Scientist: The target is a LytTR family transcriptional regulator from Emticicia, possibly just one domain of it: METHLIAIGGRKKVNPAEVLFLLADNNYTFVMFEDGKKILVATTLSILEKRFDTTNFFYRTHRSFLVNLQQIETLEANKVVLKNKTSILVSRRKKEVLREKLCGGISK

The starting design is a 79-residue minibinder: GELTEDEADRPENYEPYDGKYDPRLERFNADAQDGFEAYIAREFARNPGMSPAERRAFTDRAFDAHVAYVRRENARILQ

Here is the predicted structure of the unmutated complex.
């Protein structure tokens, strides 16, 4: 399977497998990478959610967070803990779908 | 970005947050990001002995300054 780069704005394309999560903040989005790299773009999280949907392993857990499901270490009642120890809140409406995605096992 | 449980449960947090798109912000932020990366590359070239951990720490501090700069300039652009 060929690596599929995703355009995030700012004339940049990224490998989604390297992205840990994305965070909306006012008029821009932080893109956080598993190696600790951070990029700030003006592309909204709503637009990026649609682009990252092609991966099948990102999920919008919260209005401000789009999370790489492959990077989740622990699921708790109202948050996920990622491999880098970051805690990401999960909104009430998203909890059941998220649990199904994580408990349903890996699917391509 | 940490939110409290109460903040996460507010109705406005149930829908995707979309700031207003403004092409001036997109252009500025793209140019600023390019400048930030060029700055980092120059500093690494001047200091080739930096370990990966030292490079990460330097980049994180510089990124915080970059974000503060971009936020201030975006506010000016939008007024």
């Amino acid at each position: 399977m060929e690596t599929h780069l995703i355009a995030i704005g700012g004339r940049k394309k990224v490998n989604p497998a390297e992205v840990l999560f994305l965070l909306a903040d006012n008029n821009y989005t932080f893109v956080m990478f598993e190696d600790g790299k951070k990029i700030l773009v003006a592309t909204t999280l709503s637009i990026l959610e649609k682009r990252f949907d092609t991966t099948n392993f990102f999920y919008r857990t919260h209005r401000s967070f789009l999370v790489n499901l492959q990077q989740i270490e622990t699921l708790e009642a109202n948050k996920v803990v990622l491999k880098n120890k970051t805690s990401i809140l999960v909104s009430r409406r998203k909890k059941e779908v998220l649990r199904e995605k994580l408990c349903g096992g890996i699917s391509k | 970005g940490e939110l409290t449980e109460d903040e996460a449960d507010r109705p406005e947090n149930y829908e995707p947050y979309d700031g207003k798109y403004d092409p001036r912000l997109e252009r500025f932020n793209a140019d600023a990001q390019d400048g930030f990366e060029a700055y980092i590359a120059r500093e690494f070239a001047r200091n080739p002995g930096m370990s990966p951990a030292e490079r990460r720490a330097f980049t994180d501090r510089a990124f915080d300054a970059h974000v503060a700069y971009v936020r201030r300039e975006n506010a000016r652009i939008l007024q």

Where does it sit?

Colleague: Across target strands, loops and helices, on a surface mixing basic, polar and hydrophobic side chains. Every structure and effect on binding here comes from computation rather than measurement. Each step modifies the incumbent, the best design so far, and residues are the binder's unless I assign them to the target.

Scientist: What do p.Glu15Lys and p.Phe36Tyr do?

Colleague: Predicted affinity rises, and both are kept. In helix 2, position 15 loses a faint contact with target Arg63; in helix 3, Tyr36 now grazes target Lys38. The benefit may be indirect, since Asp9 gains a hydrogen bond to target Ser91 and a salt bridge with target Arg93.

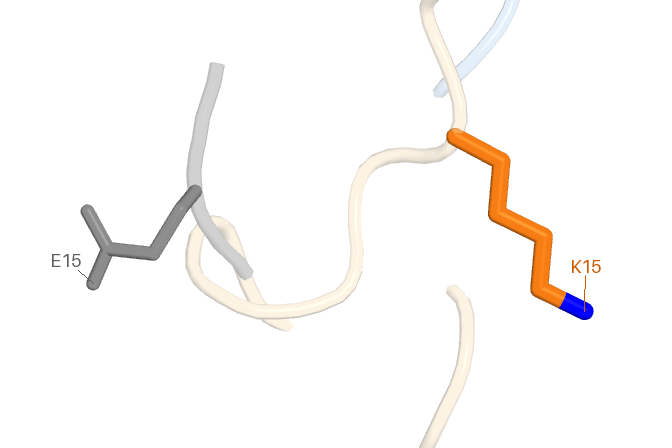
The p.Glu15Lys substitution, old side chain gray and new orange, with no target residue (blue in close-ups) near enough to draw. Here and below, any dashes link polar atoms that lie close in one sampled model; only those that persist from model to model count as bonds in the text.

Scientist: And p.Pro16Lys with p.Asp18Glu, in helix 2?

Colleague: Predicted affinity is higher, making this the incumbent. Position 16 has no steady contact either way. Asp18 already hydrogen-bonds to target Ser46, but the longer Glu18 also engages that residue's backbone and forms a salt bridge with target Arg60. The extra reach plausibly helps.

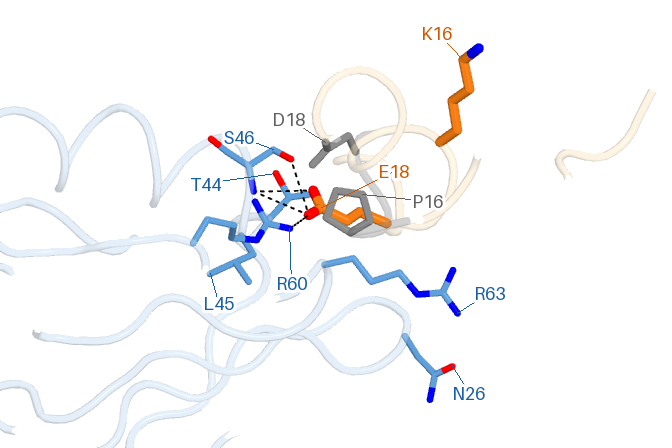
The p.Asp18Glu and p.Pro16Lys substitutions with target Thr44, Ser46 and Arg60.

Scientist: What about p.Tyr17Phe and p.Leu25Glu?

Colleague: Predicted affinity is about the same, so the incumbent stays. Phe17 rests more fully against target Arg63. Position 25 trades a marginal contact for hydrogen bonds to target Asn27 and Tyr28, but lost packing by binder Asn29 and Asn74 may offset that.

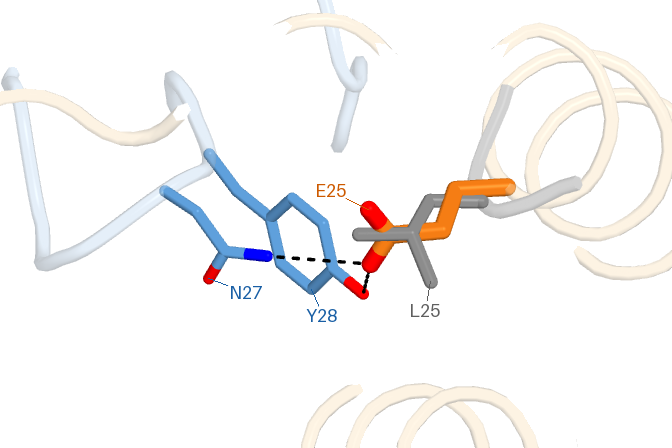
The p.Leu25Glu substitution with target Asn27 and Tyr28.

Scientist: How do p.Asp6Arg, p.Lys15Ile and p.Glu18Val fare?

Colleague: Predicted affinity falls. In helix 1, Arg6 replaces a salt bridge to target Arg93 with a like charge. Ile15 only brushes target Ser46, and Val18 loses all the glutamate's contacts. Either missing acid could be responsible.

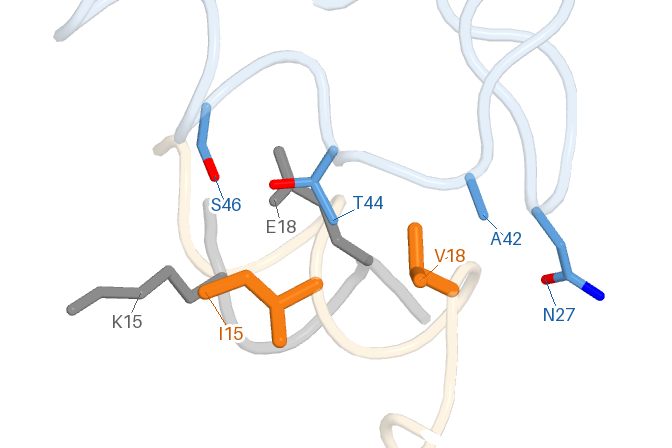
The p.Glu18Val and p.Lys15Ile substitutions with target Thr44 and Ser46.

Scientist: What follows from p.Lys20Pro and p.Arg56Gln?

Colleague: A rise in predicted affinity, so both carry forward. Glancing contacts become hydrogen bonds: from the backbone of loop residue Pro20 to target Asn27, and from Gln56 in helix 4 to the backbone of target Gly36. Proline may steady the loop, where Gly19 also gains a bond to target Asn26, but neither substitution is tested alone.

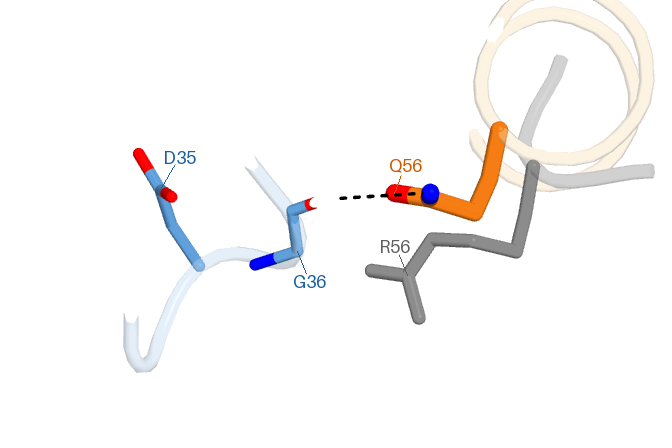
The p.Arg56Gln substitution with target Asp35 and Gly36.

Scientist: Take p.Glu26Met, p.Val67Glu and p.Val70Leu.

Colleague: Predicted affinity falls sharply. In helix 3, Met26 lies against target Ala42 and Thr43, giving up a hydrogen bond to the backbone of target Gly10. In helix 4, Glu67 still meets target Phe30 but probably repels target Asp25, and Leu70 loses valine's contact with target Tyr28.

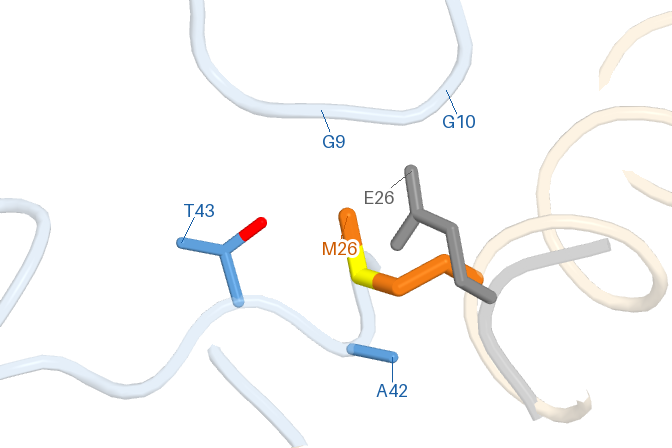
The p.Glu26Met substitution with target Gly10, Ala42 and Thr43.

Scientist: And p.Pro20Met, p.Glu26Val and p.Asp60Ser?

Colleague: Predicted affinity is lower. Each removes a polar link: the hydrogen bonds to target Asn27 and Gly10, and the salt bridge to target Lys38, respectively. Any of these losses could contribute.

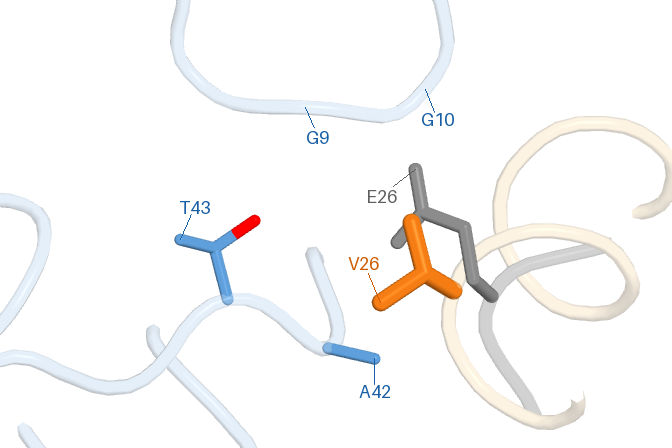
The p.Glu26Val substitution with target Gly10 and Ala42.

Scientist: What does the step with p.Glu18Leu and p.Arg71Tyr give?

Colleague: Much lower predicted affinity. Leu18 touches only target Thr44, losing the hydrogen bonds and the salt bridge to target Arg60, a likely cost. In helix 4, Tyr71 exchanges a salt bridge with target Asp25 for a hydrogen bond and nestles against target Tyr28 and Leu40.

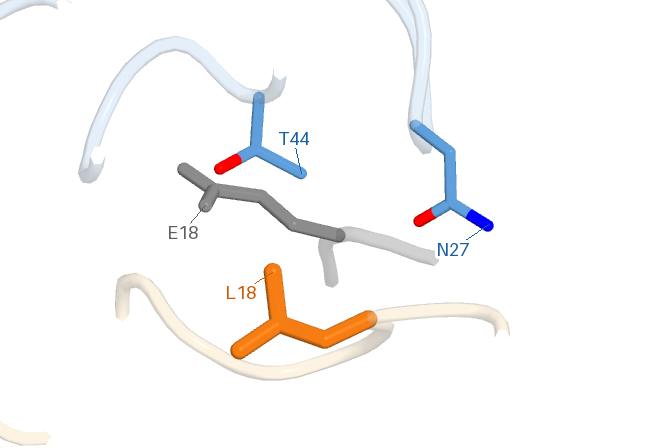
The p.Glu18Leu substitution with target Asn27 and Thr44.

Scientist: How about p.Ala30Gly and p.Ala65Arg?

Colleague: Predicted affinity hardly moves, and neither is kept. Without its methyl group, position 30 sits more loosely against target Gly10. Position 65 has no stable target contact before or after.

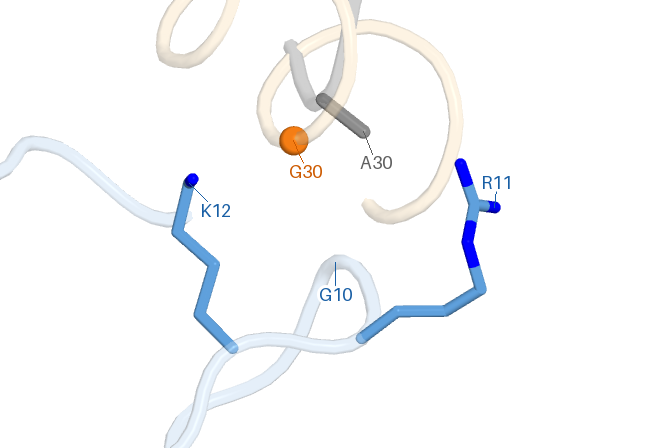
The p.Ala30Gly substitution with target Gly10, Arg11 and Lys12.

Scientist: What of p.Ala8Arg, p.Lys15Tyr and p.Gln33Ile?

Colleague: Predicted affinity falls steeply. Arg8 brings positive charge against target Arg63, and Tyr15 loses contact with target Ser46. Ile33 packs against target Leu40 and Val41, but its side chain cannot replace glutamine's hydrogen bond to the target's Leu40 backbone. Repulsion and lost bonding may both matter.

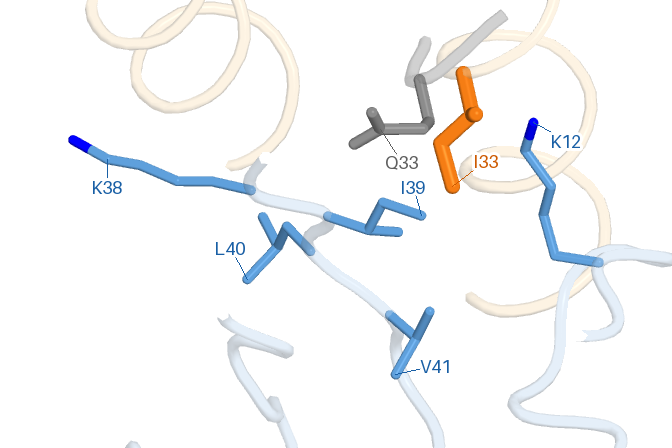
The p.Gln33Ile substitution with target Lys12, Ile39, Leu40 and Val41.

Scientist: Suppose p.Ala30Gly is paired with p.Arg71Tyr.

Colleague: Predicted affinity is essentially unchanged, so the incumbent holds. Gly30 again only skims target Gly10, while Tyr71 again swaps the salt bridge for a hydrogen bond and packing. Tyrosine seems tolerated, which points to Leu18 in the earlier large drop.

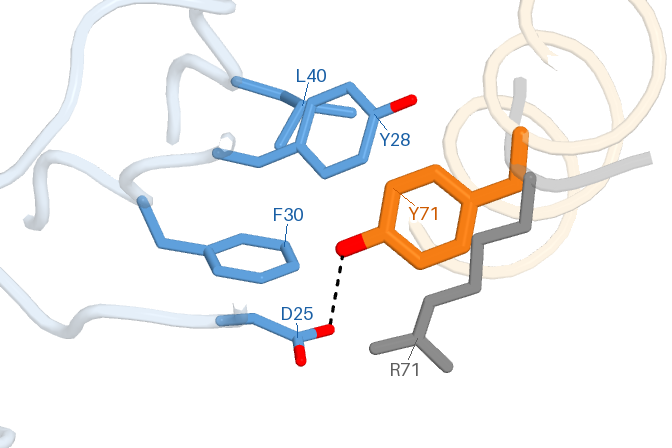
The p.Arg71Tyr substitution with target Asp25, Tyr28 and Leu40.

Scientist: What happens with p.Ala8Glu and p.Pro11Ile?

Colleague: Predicted affinity is far lower. Light contacts vanish, from position 8 to target Arg63 and from position 11 to target Arg93 and Lys94. The binder shifts, and its Asp6 and Asp9 lose salt bridges to target Arg93. Perhaps proline helps position this segment.

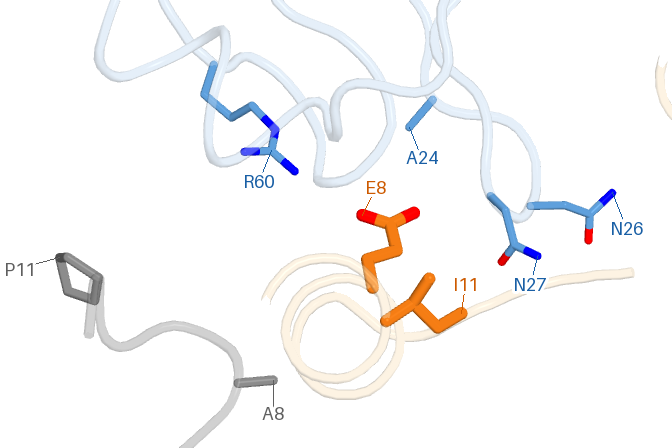
The p.Ala8Glu and p.Pro11Ile substitutions with target Ala24, Asn26, Asn27 and Arg60.

Scientist: And p.Glu26Asn with p.Ala30Tyr?

Colleague: Predicted affinity falls a long way. Both original residues contact target Gly10, where tyrosine might not fit, but the variant cannot be placed reliably, so its contacts offer no explanation.

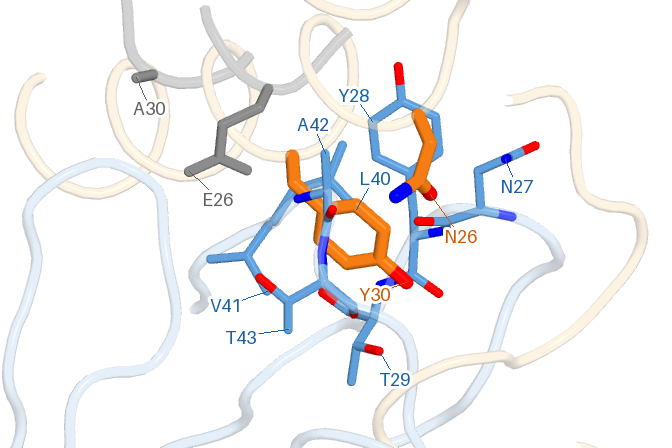
The p.Ala30Tyr and p.Glu26Asn substitutions laid onto the incumbent's pose, with target Tyr28, Leu40 and Ala42.

Scientist: How do p.Arg10Gln and p.Glu26Thr compare?

Colleague: Predicted affinity is lower than the incumbent's. Gln10, in a loop, removes a like charge beside target Arg93 but also most of the packing there. Thr26 loses the hydrogen bond to target Gly10, probably for lack of reach.

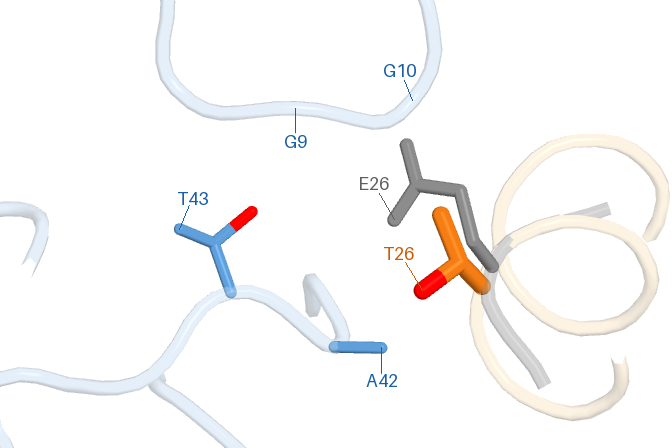
The p.Glu26Thr substitution with target Gly10 and Ala42.

Scientist: What about p.Lys15Asp, p.Glu18Leu and p.Arg71Tyr?

Colleague: Predicted affinity rises, and all three join the incumbent. Asp15 hydrogen-bonds to target Ser46 and removes a positive charge near target Lys50. Leu18 now settles against target Ala24 and Asn26, with a backbone-to-backbone hydrogen bond to target Asn27. Tyr71 repeats its earlier contacts, and Tyr21 gains packing against target Ala42 and Thr43.

Only p.Lys15Asp separates this from the much poorer Leu18 and Tyr71 variant, so it makes the difference in this background. It may take over Glu18's role at target Ser46, freeing leucine to pack elsewhere.

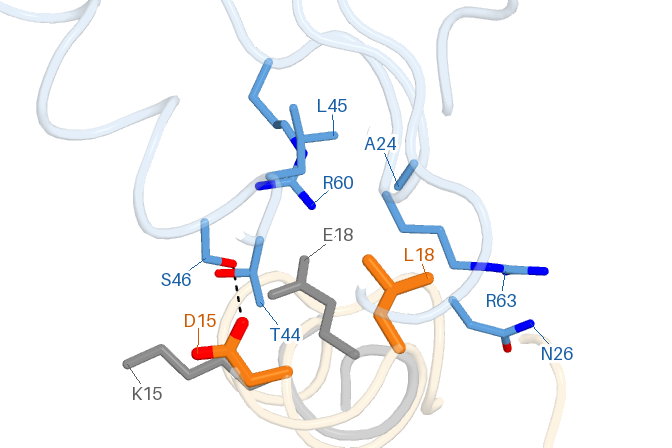
The p.Glu18Leu and p.Lys15Asp substitutions with target Ala24, Asn26 and Ser46.

Scientist: And p.Pro11Ile with p.Tyr71His?

Colleague: There is a large fall in predicted affinity. His71 hydrogen-bonds to target Tyr28 but loses tyrosine's packing and its bond to target Asp25. Ile11 has no lasting contact, the binder shifts, and Glu5 loses its salt bridge to target Arg63. Both Ile11 variants shift, which suggests a structural role for proline without isolating it.

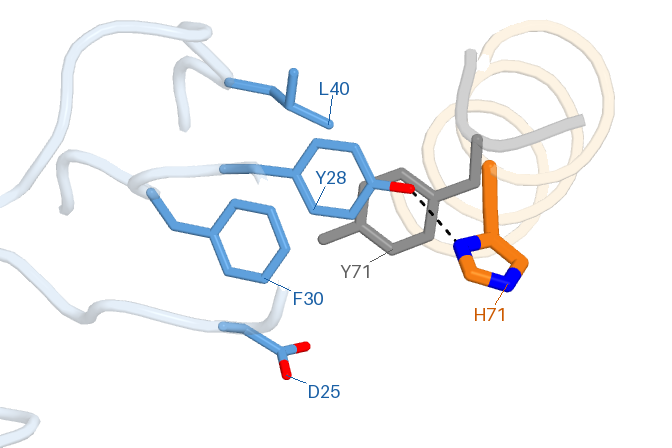
The p.Tyr71His substitution with target Asp25, Tyr28 and Leu40.

Scientist: Which design is best overall?

Colleague: The one carrying p.Glu15Asp, p.Pro16Lys, p.Asp18Leu, p.Lys20Pro, p.Phe36Tyr, p.Arg56Gln and p.Arg71Tyr relative to the start. Its predicted affinity is far higher than the starting design's, and its interface is modelled with confidence: GELTEDEADRPENYDKYLGPYDPRLERFNADAQDGYEAYIAREFARNPGMSPAERQAFTDRAFDAHVAYVYRENARILQ

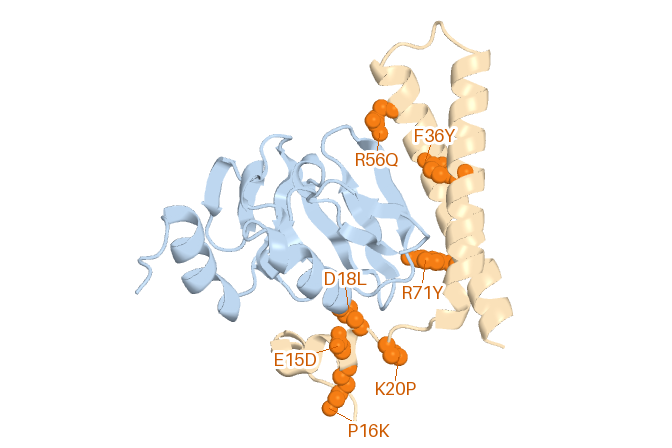
The final complex, target pale blue and binder pale orange, with side chains that differ from the start as orange spheres.

Scientist: So what does this target want from a binder?

Colleague: The predictions favor acids facing its basic patches: Glu5, Asp6 and Asp9 at target Arg63, Arg92 and Arg93; binder Asp31, Asp34 and Glu37 at target Arg11 and Lys12; and binder Asp60 at target Lys38. Hydrophobic or aromatic side chains at 63, 67, 70 and 71 cover target Tyr28, Phe30 and Leu40. The binder's long polar Glu26, Gln33 and Gln56 reach the target's backbone.

They also favor a hydrogen-bond partner for target Ser46, either Glu18 or, better here, Asp15 combined with Leu18, along with prolines at 11 and 20 and a small residue at 30. They disfavor arginine at 6 or 8, an acid at 67, replacing Glu26, and a hydrophobic residue at 18 without Asp15. Because substitutions come in groups, most of these single-position preferences remain inferences.